# Side-chain replacements in a minibinder against Vibrio serine O-acetyltransferase

Target, serine O-acetyltransferase from Vibrio: MKNNGLFVIIKSDLYRYGNGVSLLSFVKALMFNKGFKFTFWMRLSKKFERTLILSVFFRLFHYYYKRVYISDIGFRHEIGYGFCMYHVFGTAFSKGVIIGNNVTIAHNVTIGHVSGLSPRLGNNIYVGPGACIIGDIHVGNNVVIGANCVVSKTIPDNAVVVGNPARIVSFNGATDTNVNLWSAEK

Starting minibinder: SRKAILRGAVIFLRQFLKGLDEDEKENADEDNDEEARTLQREFMAILRRILRAVERALAAEEAAEQ

Computed backbone of the complex, before any changes:
């Protein structure tokens, strides 16, 4: 996967919240947007992991917000551009979870495994509040996972899934649900 | 101590600015995003002003202890 510059990544995450990209919107989001703030410290922790003084500082802030927002997401996950979190709290990713581009995670989401590899999420995915994505599975591109849905099997592209266990209710994709998508080509 | 905090801040800010500059150069050919470049330049300018202020404060503390 091609590396994007740090500020391209930060811009992409900021863009997802629909308030434009500027120094003003960046400062406002860093002060008042839980999802952007959490993601910001997480990404800096990963970027500067190898520079001792920076690593310690950014990881302390990331750790602080993990406690304050009651959310267990490590900083080492591979997470693509345009990562968007609503409300943050109650969310946990197990070690090794991989997330593609333009993924939205609502609150109280669990993504983890019992054994084997952790789940791998593709691009343009909306994960509703309270959803659980469990196992050595792959979630395709352009997918909607409904609120409180329990996903334990691989999900094909464009699927809209609901329920426990997850059922495919359409292949309409995420276009109307996952908004403010950002593109690296721009 | 106050002096130790100021020294740590200088080291941190210098390292952070260095890291941001290196990231920008490593991605210069691939990042044709004018908004991102402008945001980065504005943010780094703010960091440089803060660094100068911290350096002046540290110098004042060192002078006061003479």
């Amino acid at each position: 996967m091609k590396n994007n510059g740090l500020f391209v990544i930060i811009k992409s995450d900021l863009y997802r919240y629909g308030n434009g990209v500027s120094l003003l919107s960046f400062v406002k989001a860093l002060m008042f947007n839980k999802g952007f703030k959490f993601t910001f410290w997480m990404r800096l922790s990963k970027k500067f992991e190898r520079t001792l003084i920076l690593s310690v500082f950014f990881r302390l802030f990331h750790y602080y917000y993990k406690r304050v927002y009651i959310s267990d997401i490590g900083f080492r996950h591979e997470i693509g551009y345009g990562f968007c979190m609503y409300h943050v709290f109650g969310t946990a990713f197990s070690k090794g979870v991989i997330i593609g581009n333009n993924v939205t995670i609502a609150h109280n989401v669990t993504i983890g495994h019992v054994s084997g590899l952790s789940p791998r999420l593709g691009n343009n995915i909306y994960v509703g509040p309270g959803a659980c994505i469990i196992g050595d599975i792959h979630v395709g591109n352009n997918v909607v996972i409904g609120a409180n849905c329990v996903v334990s099997k691989t999900i094909p592209d464009n699927a809209v899934v609901v329920g426990n266990p997850a059922r495919i209710v359409s292949f309409n994709g995420a276009t109307d649900t996952n908004v403010n998508l950002w593109s690296a080509e721009k | 101590s106050r002096k130790a905090i100021l020294r740590g801040a200088v080291i941190f800010l210098r390292q952070f600015l260095k890291g941001l500059d290196e990231d920008e150069k490593e991605n210069a050919d691939e990042d044709n995003d004018e908004e991102a470049r402008t945001l980065q330049r504005e943010f780094m300018a703010i960091l440089r002003r803060i660094l100068r202020a911290v350096e002046r404060a540290l110098a004042a503390e060192e002078a006061a202890e003479q």

Nothing here was measured at the bench: all structures and all effects on binding are a model's predictions.

## L39W

Leu39, in the binder's second helix, lay against the target's Phe7, Leu23 and Phe26. Its replacement by tryptophan was predicted to stabilize the complex, and the variant became the best design so far. Trp39 kept Phe7 and Phe26, gave up Leu23, and reached the target's Lys11, Leu14, Val21 and Ser22. Elsewhere, binder Gln15 gained target Thr51, while binder Ile46 lost target Leu23. The broad indole ring probably helped by covering more of this largely nonpolar surface.

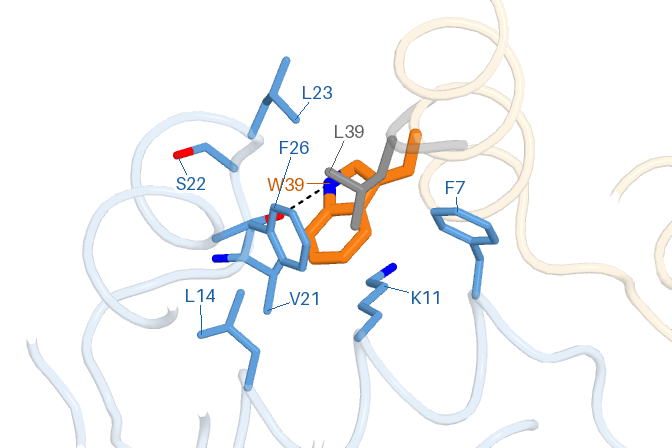
L39W, with the old side chain in gray, the new one in orange, and target residues including Phe7, Lys11, Leu14 and Phe26 in blue. The close-ups each come from a single predicted structure, whose polar contacts are dashed; a bond that most other predictions lack is treated as absent in the text.

## F43W

One helical turn further along, binder Phe43 rested on target Phe7. With tryptophan in its place, predicted affinity was essentially unchanged, and the replacement was not kept. Trp43 added contacts with the target's Leu23 and Phe26, but binder Trp39 lost target Ser22. Either aromatic ring seemed to serve, and the wider contact brought no net benefit.

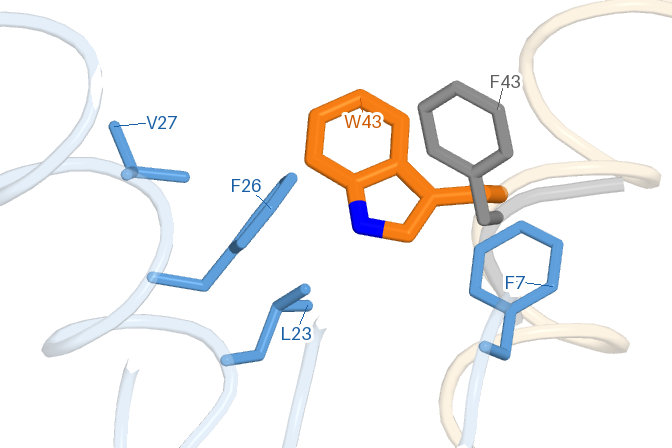
F43W beside the target's Phe7, Leu23, Phe26 and Val27.

## E26D

Glu26, in the binder's first helix, only grazed target Lys47. Shortening it to aspartate left the design about level by the score, so glutamate stayed. Asp26 made no consistent contact with the target, which suggests that the original approach to the lysine had contributed little.

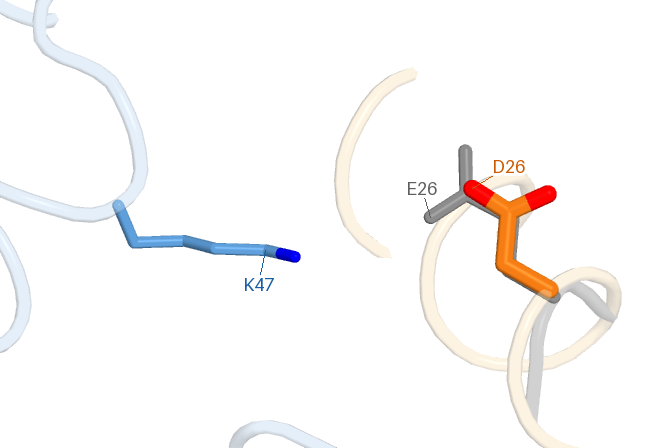
E26D and the target's Lys47.

## F16Y

Phe16, in the binder's first helix, sat among the target's Phe48, Leu54 and Phe58. The tyrosine variant was far less likely to bind, by the model, and was discarded. It could not be placed reliably on the target, so its contacts are unknown. Tyrosine adds only a hydroxyl, but that group may have been costly to fit among hydrophobic side chains that offer it no hydrogen-bond partner.

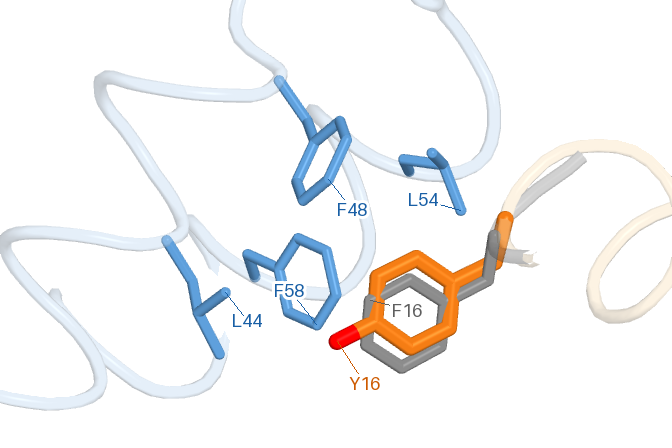
F16Y, superimposed on the earlier design's pose, with the target's Leu44, Phe48, Leu54 and Phe58.

## N27H

Binder Asn27, late in the first helix, touched Gly5 in the target's N-terminal loop. The histidine variant outperformed the best design so far in silico and took its place. His27 lay along the target's Asn3, Asn4 and Gly5 and formed a hydrogen bond to Asn3. Asp31, in the binder's loop, also gained hydrogen bonds to target Asn4 and the backbone of Gly5. The imidazole, which is both flat and polar, plausibly helped settle this polar stretch against the binder.

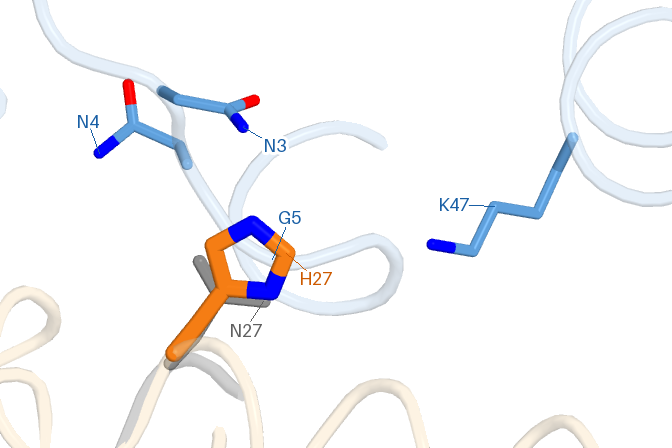
N27H with the target's Asn3, Asn4, Gly5 and Lys47.

## I5M

Ile5, near the start of the binder's first helix, had no lasting contact with the target. Methionine there made no appreciable difference by the score and was not adopted. Met5 also stayed clear of the target, as might be expected for an exchange of nonpolar residues outside the interface.

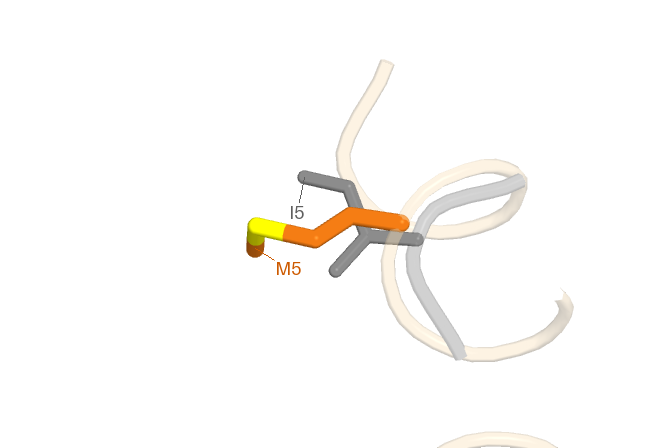
I5M, with no target residue near enough to be shown.

## H27D, D33S and Q40F

This variant replaced three binder residues. His27 had contacted the target's N-terminal loop, Asp33 in the binder's loop had formed a salt bridge with target Lys11, and Gln40 in the second helix had touched target Phe7. Predicted affinity decreased sharply, and all three replacements were dropped. The model found no dependable binding arrangement. Losing the imidazole, removing a charge partner for the lysine and adding bulk beside Phe7 could each have hurt, but this variant could not separate them.

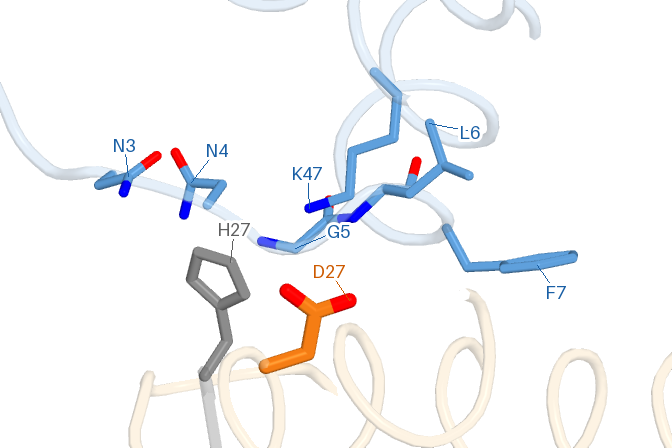
H27D, overlaid on the earlier design's pose, with target residues Asn3 through Phe7 and Lys47.

## Q40L

Here binder Gln40, next to target Phe7, was changed alone to leucine. The variant was far inferior by the score, and glutamine was retained. Leu40 still touched Phe7, but binder Leu20 no longer did. Binder Asp31 also lost its hydrogen bond to target Asn4, and binder Glu35 lost its packing against target Lys11. Although leucine would seem a natural partner for an aromatic ring, its branched shape or lack of an amide may have disturbed the surrounding fit.

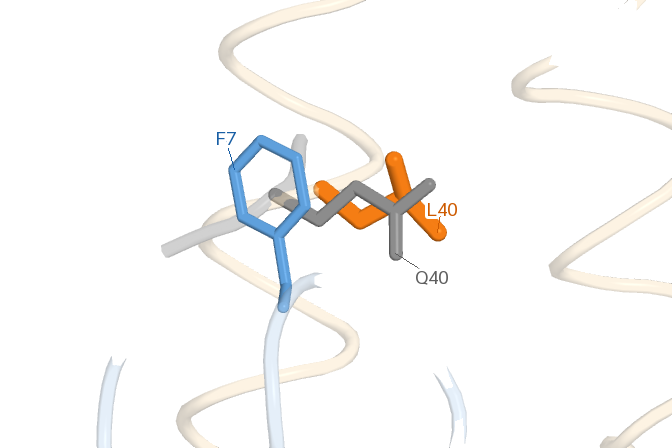
Q40L next to the target's Phe7.

## I11L, W39L and Q66N

Binder Ile11, in the first helix, touched target Ile53. Binder Trp39 covered the target's Phe7, Lys11, Leu14, Ser22 and Phe26 and by now formed a hydrogen bond to the backbone of Val21, while Gln66 at the binder's C-terminus had no steady partner. Replacing all three increased predicted affinity, making this the best design so far.

Leu11 kept the contact with Ile53, the restored Leu39 touched only Phe7 and Phe26, and Asn66 remained free. Binder Phe16 traded target Leu54 for Leu44, and the binder's Glu35 and Ala36 gained the target's Val21 and Lys11, respectively. A small resettling of the helices may have helped, but no single replacement could be credited. Tryptophan at position 39, despite its earlier benefit, was dispensable in this combination.

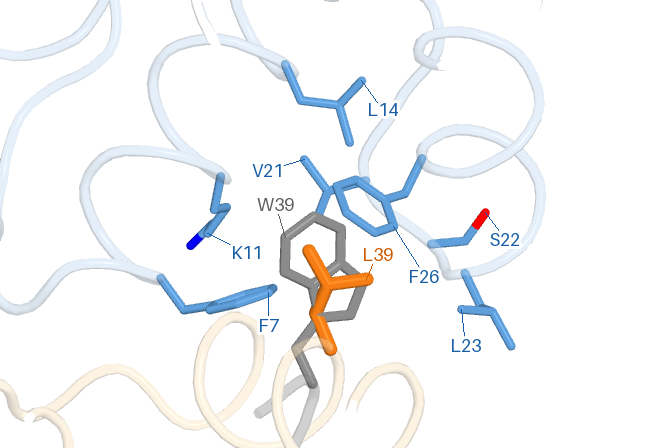
W39L with target residues including Phe7, Lys11, Val21 and Phe26.

## D31E, L39F and Q40F

Binder Asp31 made hydrogen bonds to target Asn4 and the Gly5 backbone and touched Val8. Binder Leu39 met the target's Phe7 and Phe26, and binder Gln40 met Phe7. The triple replacement was predicted to destabilize the complex greatly and was set aside.

The longer Glu31 held no steady contact. Phe39 added the target's Ser22 and Leu23, and Phe40 stayed on Phe7. The binder's Asp33 and Glu35 both lost packing against target Lys11, and binder Phe16 lost target Leu44. The weakened polar contacts may have mattered, though the responsibility of each replacement was unresolved.

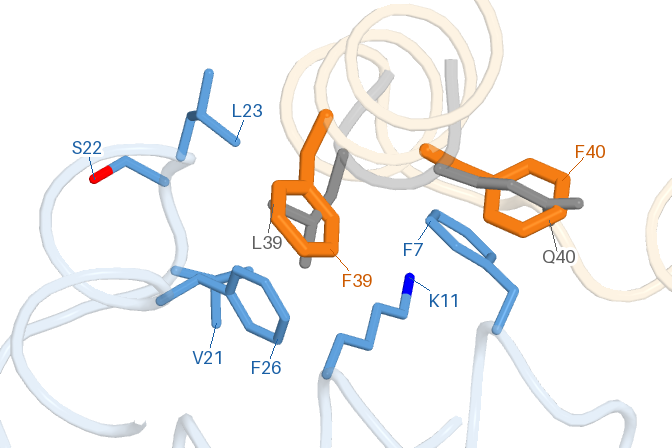
L39F and Q40F with target residues including Phe7, Ser22, Leu23 and Phe26.

## Q40F

The replacement of binder Gln40, the neighbor of target Phe7, by phenylalanine was next made on its own. It underperformed badly in silico and was not kept. Phe40 touched Phe7, but as with Leu40, binder Leu20 lost that ring and binder Asp31 lost its hydrogen bond to target Asn4. Binder Phe16 also parted from target Leu44.

Both hydrophobic replacements thus disturbed some of the same contacts, suggesting that the slender, polar glutamine let its neighbors seat properly. Q40F alone could have accounted for much of the decline in the two triple variants that contained it.

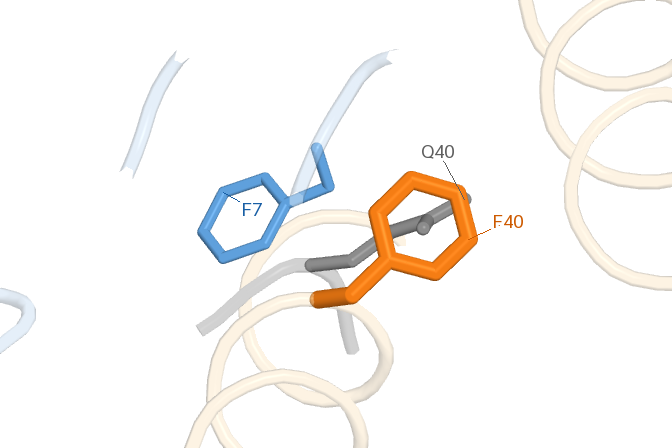
Q40F beside the target's Phe7.

## G19V

Gly19, in the binder's first helix, made only glancing contact with target Phe48. Valine made the design less likely to bind, by the model, so glycine remained. Val19 met the target's Phe48 and Leu54, and the binder's Gln15 and Phe16 gained the target's Thr51 and Leu54, respectively. However, binder Leu11 lost target Ile53, Phe16 lost target Leu44, and binder Asp23 lost target Gly5. The added bulk may have nudged the helix out of its close fit.

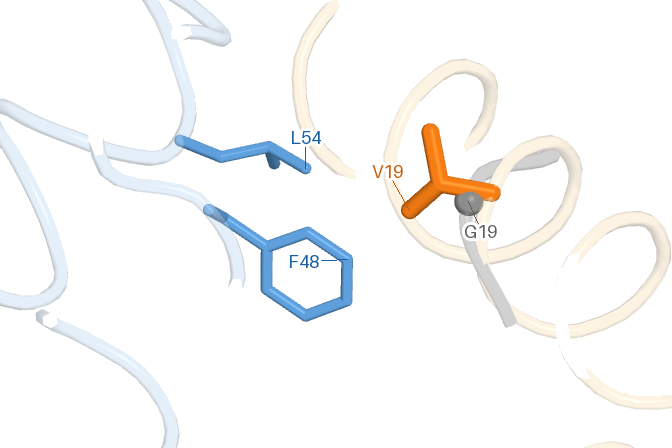
G19V with the target's Phe48 and Leu54.

## F12L, L20M and F43Y

Binder Phe12, in the first helix, contacted the target's Ile53, Leu54, Phe57 and Phe58. Binder Leu20 touched target Phe7, and binder Phe43 touched Phe7 and Phe26. With all three replaced, the variant was greatly inferior by the score and was abandoned. Its position on the target was too uncertain to assign contacts. A smaller residue at 12, a more flexible one at 20 and a hydroxyl at 43 were all possible causes, and none was tested alone.

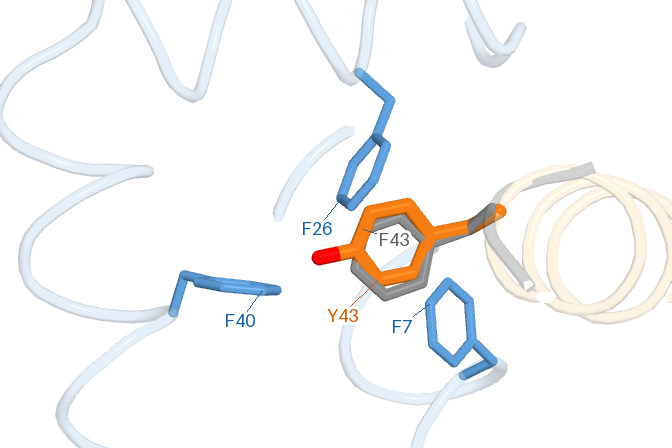
F43Y, placed on the earlier design's pose, with the target's Phe7, Phe26 and Phe40.

## L39M

Binder Leu39, still against the target's Phe7 and Phe26, was replaced by methionine. Predicted affinity held about steady, and leucine was retained. Met39 kept both aromatic partners and also reached the target's Lys11 and Ser22. The position appeared to accept differently shaped hydrophobic side chains, without extra reach guaranteeing a gain.

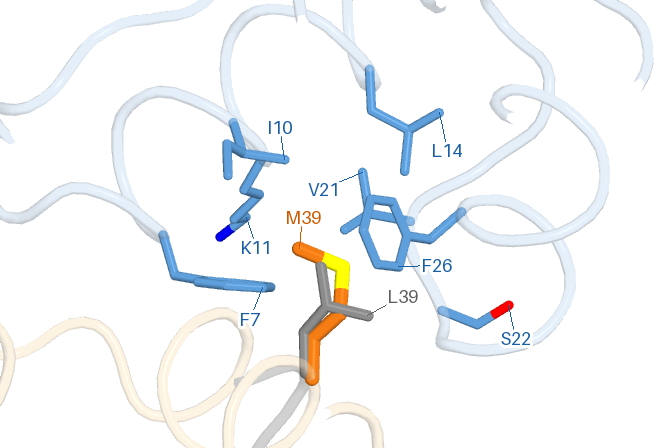
L39M with target residues including Phe7, Lys11, Ser22 and Phe26.

## Q15W, F16W and G19Y

Three residues along one face of the binder's first helix became larger aromatics. Gln15 had touched the target's Ile53 and Leu54, Phe16 had met Leu44, Phe48 and Phe58, and Gly19 had brushed Phe48. The variant was predicted to destabilize the complex severely and was rejected. No trustworthy placement emerged. Crowding was a reasonable explanation, consistent with the earlier results at positions 16 and 19, but it could not be assigned to one replacement.

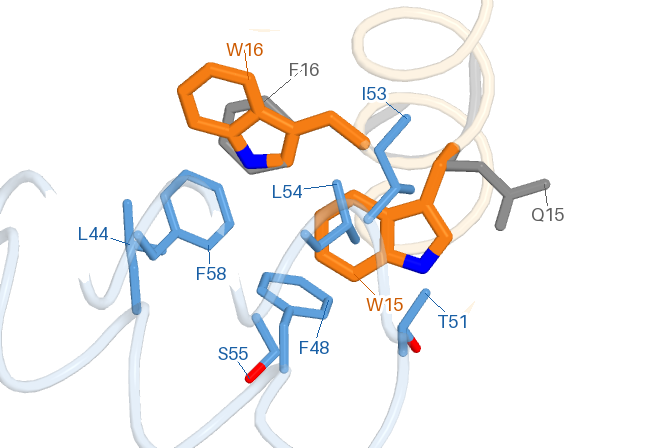
F16W and Q15W, overlaid on the earlier design's pose, with target residues including Leu44, Phe48, Ile53, Leu54 and Phe58.

## The final design and what the target favors

The best design overall came from the I11L, W39L and Q66N variant: SRKAILRGAVLFLRQFLKGLDEDEKEHADEDNDEEARTLQREFMAILRRILRAVERALAAEEAAEN

It was far superior to the start by the score, and its interface was predicted with confidence. Because position 39 had returned to leucine, it differed from the start only by I11L, N27H and Q66N.

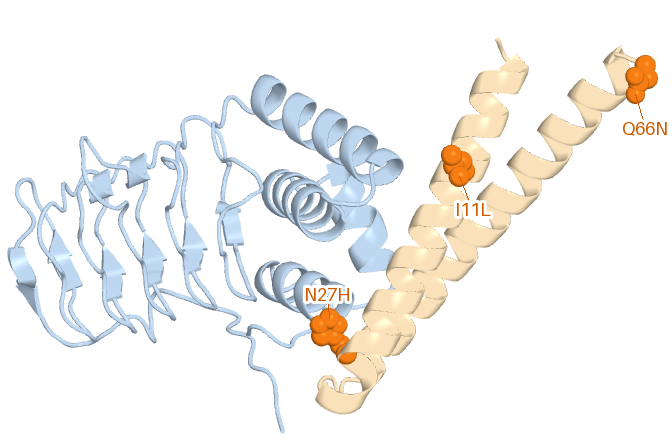
The final complex, with the target in pale blue, the binder in pale orange and the side chains that differ from the start as orange spheres.

The predictions favored hydrophobic cover for two target patches. On the first, the binder's Leu11, Phe12 and Phe16, flanked by Gln15, covered the target's Leu44, Phe48, Ile53, Leu54, Phe57 and Phe58. Phenylalanine at 16 and glycine at 19 were preferred to the alternatives tried. On the second, the binder's Leu20, Leu39, Phe43 and Ile46 covered the target's Phe7, Leu23 and Phe26. This patch was more tolerant, accepting leucine, methionine or tryptophan at 39 and either phenylalanine or tryptophan at 43, although the adjacent position 40 favored glutamine.

The modelled interface also had polar anchors. Histidine was favored at binder position 27, where it and Asp31 engaged the target's Asn4 and Gly5. Binder Asp23 paired with target Lys47 and the Leu6 backbone, and the binder's Asp33 and Glu35 paired with target Lys11, though none of these acidic residues was tested singly. The predictions argued against a hydroxyl at 16, added bulk at 19 and leucine or phenylalanine at 40, and more generally against gaining local contacts at the expense of the fit nearby.